The target was a DUF309 domain-containing protein from an Omnitrophica bacterium, and the sequence used may represent one domain of it. Its binding site was largely helical, with aromatic and aliphatic side chains set among many charged ones.

Target sequence: MIDRRLKHGLELFNQGKFYECHEAIEGLWLETDDEYRDLYKGLIQAAAALHQLERGVLSGALSLYRTSTAYLRKYEPRMLGLNVEKLIQDMNHLFSPLAAKGIIKGGEGGSIKEAIQLEYRFQDAKKGRKA

Starting design, a 65-residue minibinder: MRRRRRDLERYYEKLRRLAYKVSERIREMRKNGDVDREELDELYFEEMMLLDELDELYKKIREAE

This is the structural model for those sequences.
């Protein structure tokens, strides 16, 4: 069963609303004591990394990118309907040129949501059975 | 062991509430057409630090069980 805050956060992520995504999942993460806690932390950090990249705070963005992928790695390739492997690959593609070159200017803020789109699929509880 | 865990849990709750306050302030500034970039940068940094401290405390609490 998927918590509605996770679903909402993933939707916000794909809209490019990265701080809002971080905020939505942060609330879930703070109340969670189950096996998905590190998945939520990884998603929080991924959203925060992209938000800081969008704001041109490269050093903070790189730090968050590294820790986010460390948390997310445990949930590859898929977890809770989310393609975690794709998310990590997209983050690596976006950040590795920046990390390798020691780039000091901000990222491509306008293109971030085009560069990273979460692939996810949730099974709704509303199947034709209730109708 | 129970007293140490209880102290850690109390501190965790304190930091959790502080994190919510920082997030609320950030949300306020973003809504009001915030132009103070330096204050916003400090709040984002503080928020990230608090979440890391909360995660460290969570792990310590789990180790104290």
């Amino acid at each position: 069963m998927i918590d509605r805050r996770l679903k909402h956060g993933l939707e916000l992520f794909n809209q490019g609303k990265f701080y809002e995504c971080h905020e939505a999942i942060e609330g879930l993460w703070l109340e969670t004591d189950d096996e998905y806690r590190d998945l939520y932390k990884g998603l929080i950090q991924a959203a925060a990394a992209l938000h800081q990249l969008e704001r041109g705070v490269l050093s903070g963005a790189l730090s968050l990118y590294r820790t986010s992928t460390a948390y997310l790695r445990k949930y590859e390739p898929r977890m809770l309907g989310l393609n975690v492997e794709k998310l990590i690959q997209d983050m690596n593609h976006l950040f590795s040129p920046l990390a390798a070159k020691g780039i000091i200017k901000g990222g491509e803020g306008g293109s971030i949501k085009e560069a990273i789109q979460l692939e996810y699929r949730f099974q709704d509880a509303k199947k034709g059975r209730k109708a | 062991m129970r007293r140490r865990r209880r102290d850690l849990e109390r501190y965790y709750e304190k930091l959790r509430r502080l994190a919510y306050k920082v997030s609320e302030r950030i949300r306020e500034m973003r809504k009001n057409g915030d132009v103070d970039r330096e204050e916003l940068d400090e709040l984002y940094f503080e928020e990230m630090m608090l979440l890391d401290e909360l995660d460290e405390l969570y792990k310590k609490i789990r180790e104290a069980e």

The binder's first helix lay along target Tyr19, Glu23 and Leu30, while its second ran from target Arg55 past Trp29 to Asp33. Each mutant was made from, and compared with, the best binder so far, called the working design. All structures and outcomes were computed predictions, not laboratory measurements.

## Mutant 1: positions 26 and 52

Ile26Asn replaced a side chain resting on target Tyr19, and Asp52Leu removed a salt bridge to target Lys41. The mutant ranked far worse. Asn26 only grazed Tyr19, Leu52 lay against target Lys41 and Gln45, and the binder shifted. The new packing probably could not replace the lost charge pair and nonpolar contact.

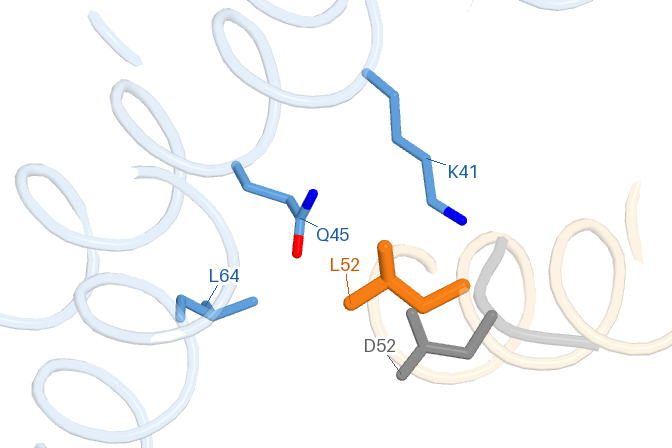
Asp52Leu beside target Lys41, Gln45 and Leu64, with the old side chain gray, the new one orange and target residues blue. Each close-up shows one of several predicted models, with close polar atoms joined by dashes; the text goes by what most predictions agree on, which may be fewer bonds.

## Mutant 2: positions 48 and 51

Met48Val altered a contact with target Leu64, and Leu51Tyr one with target Glu26 and Trp29. The pair was predicted to be strongly deleterious. The binder could not be placed reliably, so no new contacts could be assigned. Valine may have been too short, or tyrosine too bulky.

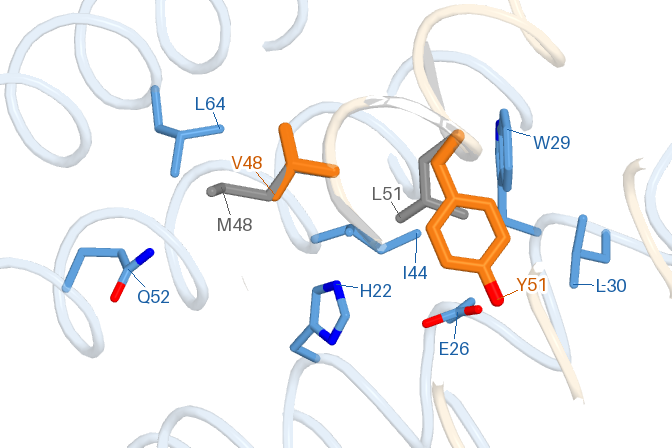
Leu51Tyr and Met48Val, overlaid on the earlier design's pose, near target Glu26, Trp29 and Leu64.

## Mutant 3: positions 23, 44 and 58

Ser23Arg, Tyr44Glu and Tyr58Asn changed residues hydrogen-bonded to target Glu26, His51 and Asp33, respectively. The modelled interface deteriorated sharply, leaving no dependable binding geometry. Both tyrosines had also packed against the target, a role that smaller polar side chains would probably fill poorly.

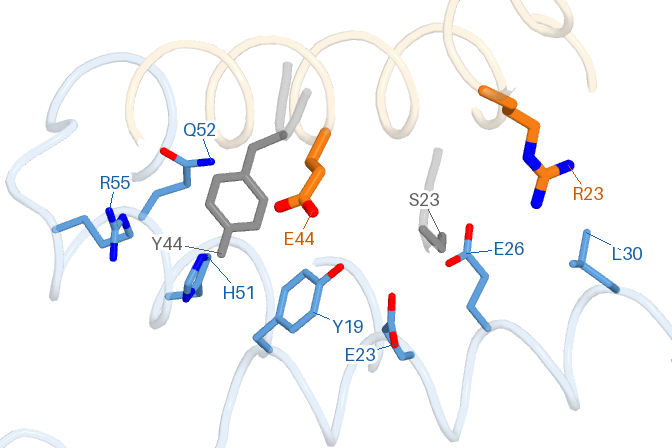
Tyr44Glu and Ser23Arg with target Tyr19, Glu26, His51 and Arg55.

## Mutant 4: positions 16, 20 and 37

Arg16Trp and Tyr20Asn replaced residues leaning on target Leu30, while Arg37Trp replaced one hydrogen-bonded to the backbone of target Arg55. This mutant was far inferior by the score. Its placement was uncertain, and disruption at either site could have been responsible.

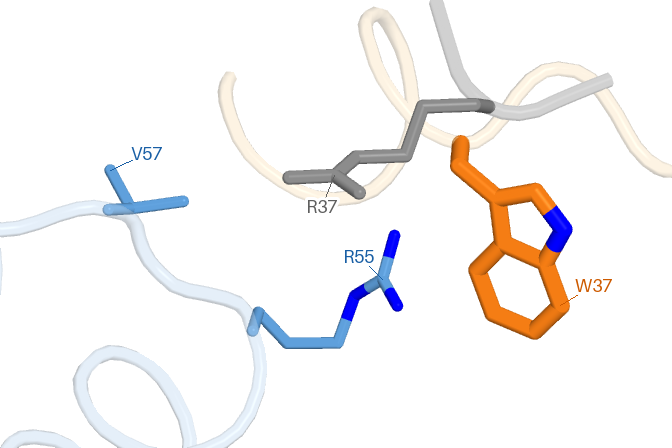
Binder substitution Arg37Trp near target Arg55 and Val57.

## Mutant 5: positions 27 and 58

Arg27Lys changed the salt-bridge partner of target Glu23. Tyr58His changed a ring that touched target Asp33 and Arg37 and hydrogen-bonded to the former. The mutant ranked better and became the working design.

His58 preserved those contacts, whereas Lys27 only brushed target Tyr19 and Glu23. Binder Ser23 switched its hydrogen bond from target Glu26 to Glu23, and binder Leu54 lost contact with target Trp29. A compact polar ring may have suited this charged edge of the site, but the contacts did not clearly explain the gain.

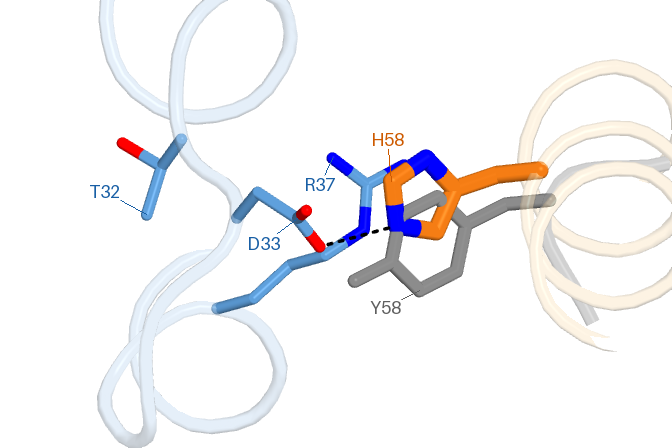
Tyr58His beside target Thr32, Asp33 and Arg37.

## Mutant 6: positions 44, 45 and 49

Tyr44Phe removed the hydroxyl from a residue that lay against target Tyr19, His51 and Arg55 and hydrogen-bonded to His51. Phe45Ser and Met49Ser changed residues with no consistent target contact. The modelled interface improved, and all three substitutions were carried forward.

Phe44 settled among target Tyr19, His22, Ala48, His51 and Gln52, while neither serine found a lasting partner. Binder Glu47 moved its hydrogen bond from target Tyr19 to His22, and binder Asp41 and Leu54 gained contacts with target Val57 and Trp29, respectively. Broader packing of the ring plausibly outweighed its lost hydrogen bond, although the serines may also have contributed.

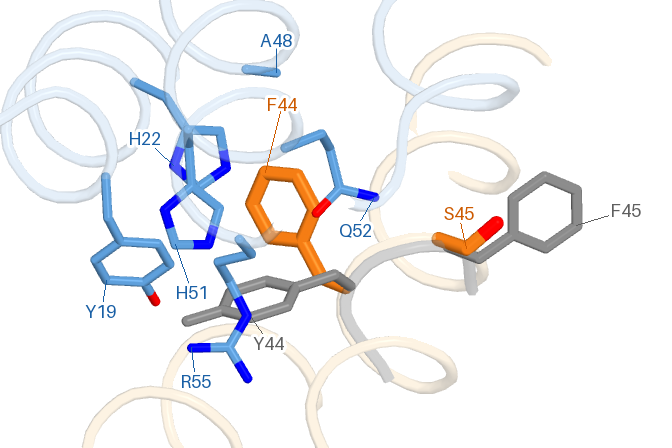
Tyr44Phe and Phe45Ser with target Tyr19, His22, Ala48, His51 and Gln52.

## Mutant 7: positions 30, 37 and 51

Arg30Gly removed packing against target Tyr19 and a salt bridge to target Glu20. Arg37Lys altered the link to target Arg55, and Leu51Asp the contact with target Glu26 and Trp29. Together they were expected to reduce affinity greatly. Gly30 made no lasting contact, Lys37 scarcely reached Arg55, and Asp51 sat near Glu26. Charge repulsion probably compounded the losses, despite a new backbone hydrogen bond between Asp51 and target Lys41.

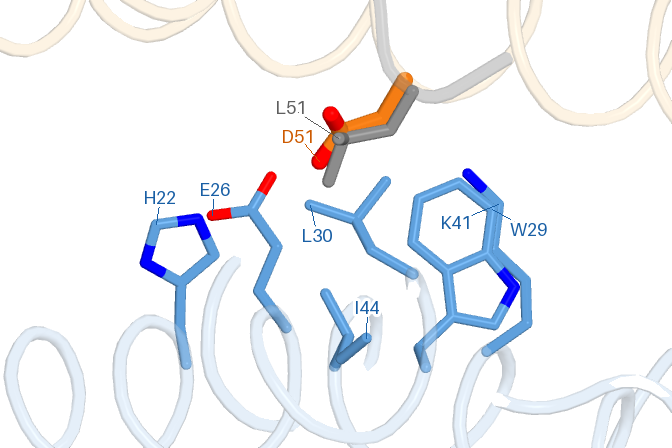
Leu51Asp among target Glu26, Trp29 and Lys41.

## Mutant 8: positions 44, 51 and 52

Phe44Tyr restored the hydroxyl in the pocket by target His51, Leu51Ile reshaped a contact with target Glu26 and Trp29, and Asp52Ser removed the charge facing target Lys41. The result ranked far worse. Tyr44 resumed its original contacts, Ile51 kept both neighbors, and Ser52 hardly touched Lys41. The lost salt bridge and altered ring packing were both plausible causes.

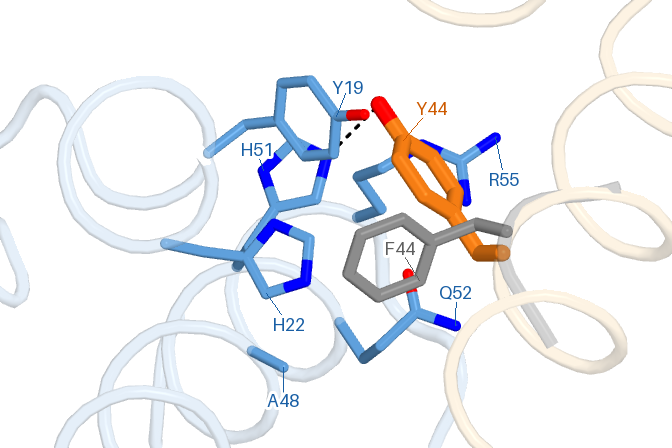
Phe44Tyr with target Tyr19, His22, His51 and Arg55.

## Mutant 9: positions 20, 26 and 44

Tyr20Thr and Ile26Phe changed residues touching target Leu30 and Tyr19, respectively, and accompanied Phe44Tyr in the pocket. The combination was predicted to be deleterious. Thr20 lost Leu30, while Phe26 still met Tyr19. Here Tyr44 kept phenylalanine's neighbors and hydrogen-bonded to target His22, suggesting that the pocket could accommodate a hydroxyl and that the cost may have arisen elsewhere.

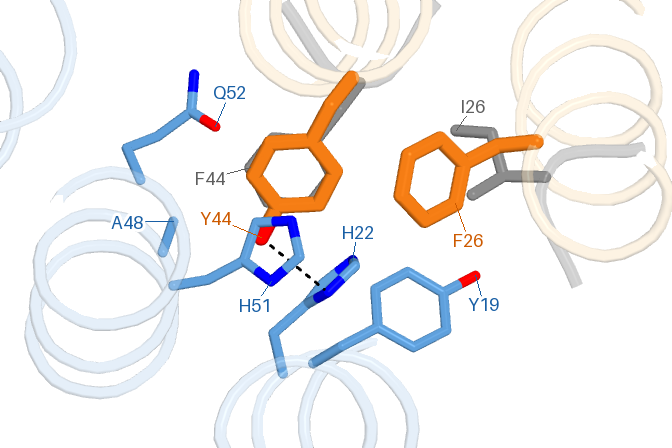
Phe44Tyr and Ile26Phe near target Tyr19, His22 and His51.

## Mutant 10: positions 40, 44 and 58

Leu40Lys changed a residue grazing target Arg55, Phe44Leu replaced the pocket ring, and His58Val replaced a side chain hydrogen-bonded to target Asp33 and Arg37. The modelled interface deteriorated severely, and no convincing arrangement emerged. Valine's side chain cannot form hydrogen bonds, and lysine may have been repelled by Arg55.

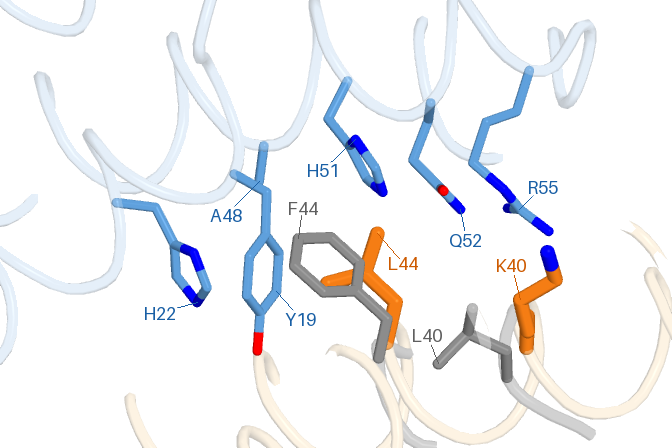
Phe44Leu and Leu40Lys with target Tyr19, His51 and Arg55.

## Mutant 11: positions 30, 40 and 44

Arg30Leu removed the charge paired with target Glu20, Leu40Gln altered a marginal contact with target Arg55, and Phe44Ser took the ring from beside target Tyr19 and His51. By the score, this mutant was greatly inferior. Its position was unresolved, perhaps because serine left the pocket empty just as a salt bridge was lost.

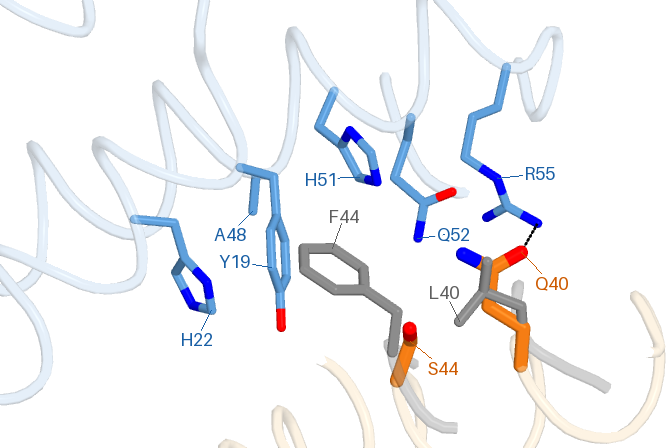
Phe44Ser and Leu40Gln near target Tyr19, His51 and Arg55.

## Mutant 12: positions 55 and 58

Asp55Ile replaced a residue that touched target Trp29, paired with target Arg37 and hydrogen-bonded to target Tyr71. His58Tyr restored the original ring beside target Asp33. The pair ranked far worse and could not be positioned with confidence. Because earlier designs had accommodated Tyr58, loss of the carboxylate was the likelier cause.

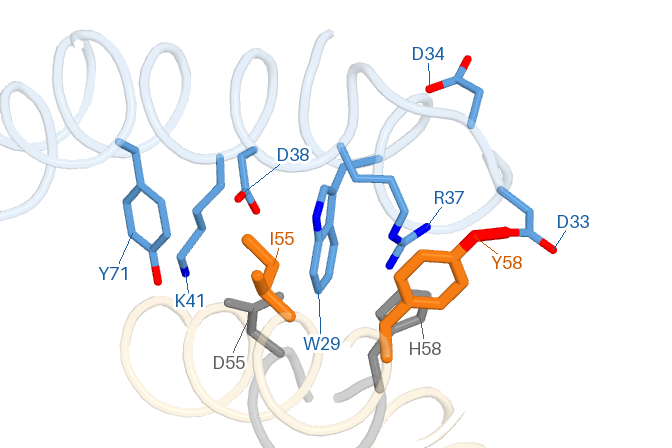
Asp55Ile and His58Tyr with target Trp29, Asp33, Arg37 and Tyr71.

## Mutant 13: positions 20, 44 and 48

Tyr20Trp enlarged the ring on target Leu30, Phe44Met made the pocket residue flexible, and Met48Arg charged a position facing target Gln45, Ala48 and Leu64. A large reduction in affinity was predicted, with no trustworthy pose. Burying arginine against a mostly nonpolar patch may have been costly, although its effect was not isolated.

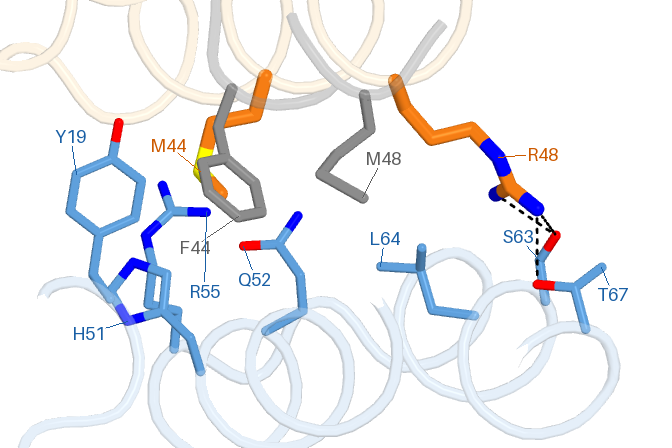
Phe44Met and Met48Arg near target Tyr19, His51 and Leu64.

## Mutant 14: positions 27, 30 and 58

Lys27His and Arg30Phe replaced the working design's salt-bridge partners for target Glu23 and Glu20, while His58Asp changed a residue bonded to target Asp33 and Arg37. The set was predicted to be highly deleterious. No reliable complex resulted, possibly because the binder lost positive charge and gained negative charge opposite acidic residues.

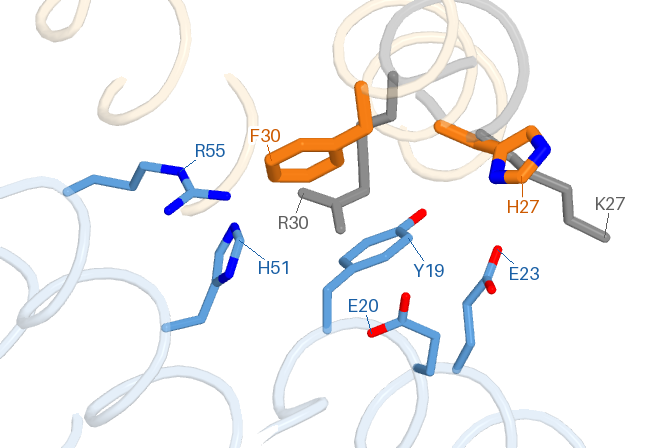
Arg30Phe and Lys27His beside target Tyr19, Glu20 and Glu23.

## Mutant 15: positions 12 and 44

Tyr12Glu changed a residue hydrogen-bonded to target Arg37, and Phe44Ile exchanged the pocket ring for a branched chain. The modelled interface deteriorated markedly. Glu12 found no stable partner, Ile44 merely skimmed target His51 and Gln52, and target Arg37 lost its polar links to binder Asp55 and His58. Both ends of the interface appeared to have loosened.

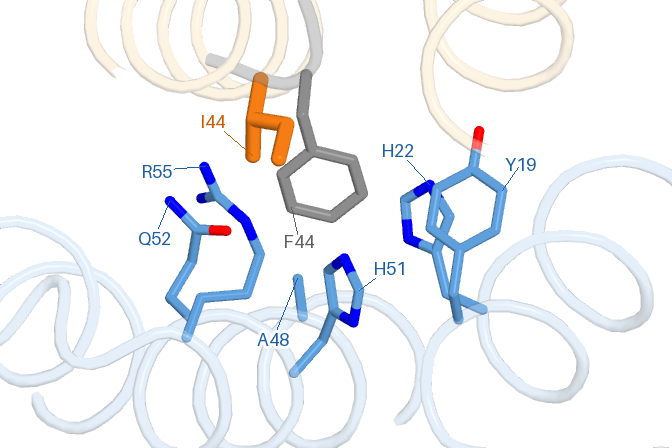
Phe44Ile with target Tyr19, His51 and Gln52.

## Mutant 16: positions 26, 41 and 62

Ile26Trp enlarged a residue on target Tyr19, while Asp41Gln and Arg62Asn removed salt bridges to target Arg55 and Asp33. This combination ranked much worse. Trp26 still met Tyr19 and Gln41 hydrogen-bonded to target Gln52, but Asn62 had no regular partner. Binder Arg30 and Asp55 also lost their salt bridges, so the likely cost was a widespread loss of charge pairing.

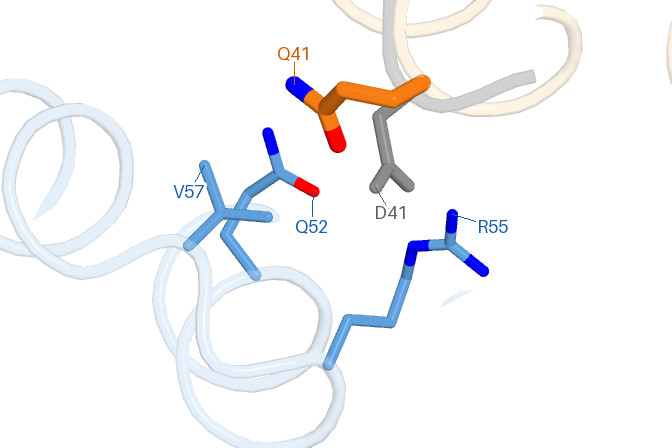
Asp41Gln beside target Gln52, Arg55 and Val57.

## Mutant 17: positions 23, 37 and 58

Ser23Trp replaced a small residue lightly touching target Tyr19, Glu23 and Glu26. Arg37Glu and His58Glu changed hydrogen-bond partners of target Arg55 and Asp33, respectively. The mutant was expected to reduce affinity substantially, and its binding mode was undefined. Crowding by tryptophan or repulsion between Glu58 and Asp33 could have contributed.

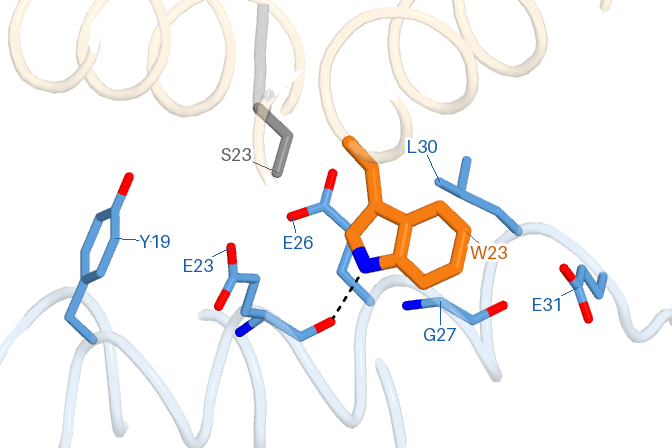
Ser23Trp near target Tyr19, Glu23 and Glu26.

## Mutant 18: positions 30 and 44

Arg30Lys shortened the residue contacting target Tyr19 and Glu20, and Phe44Leu made the pocket residue aliphatic. The pair was far inferior by the score. Lys30 kept Tyr19 but lost the salt bridge. Leu44 touched target Tyr19, His51 and Arg55 but no longer His22, Ala48 or Gln52. Conserving charge and hydrophobicity was apparently insufficient without the original reach and shape.

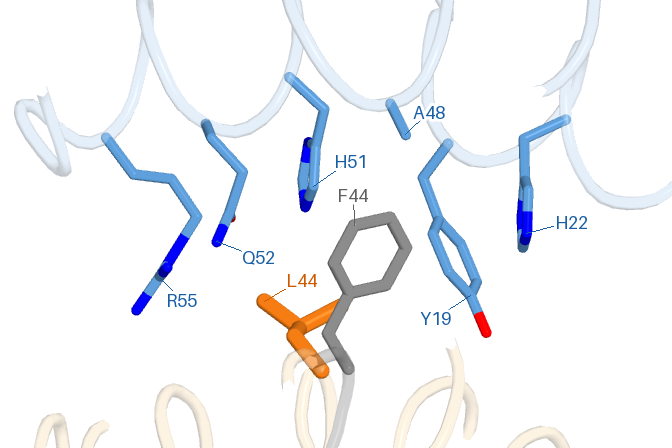
Phe44Leu with target Tyr19, His22, His51 and Arg55.

## The resulting design

Mutant 6 was the best overall, carrying Arg27Lys, Tyr44Phe, Phe45Ser, Met49Ser and Tyr58His. It ranked far better than the start, and its interface was predicted with confidence.

Final sequence: MRRRRRDLERYYEKLRRLAYKVSERIKEMRKNGDVDREELDELFSEEMSLLDELDELHKKIREAE

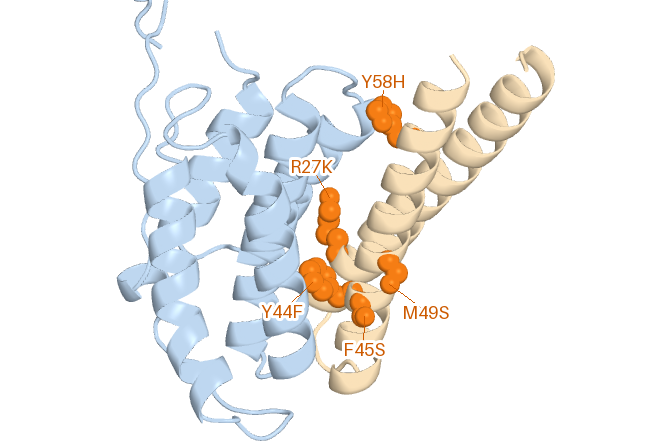
The whole final complex, with the target pale blue, the binder pale orange and side chains that differ from the start as orange spheres.

Because substitutions always came in groups, preferences at single positions remained inferences. The predictions favored a nonpolar center on the binder: Phe44 in the pocket formed by target Tyr19, His22, Ala48, His51 and Gln52, Met48 against target Leu64, and Leu51 against target Trp29. Binder Tyr20 and Ile26 extended this packing to target Leu30 and Tyr19.

Around that center, they favored complementary charges. Binder Asp41, Asp52 and Asp55 paired with target Arg55, Lys41 and Arg37, while binder Lys27, Arg30 and Arg62 paired with target Glu23, Glu20 and Asp33. A hydrogen-bonding ring, histidine in the best design, suited binder position 58. The predictions disfavored combinations that removed the aromatic ring at binder position 44, charged positions 48 or 51, placed acids opposite target acids, or broke the surrounding salt bridges.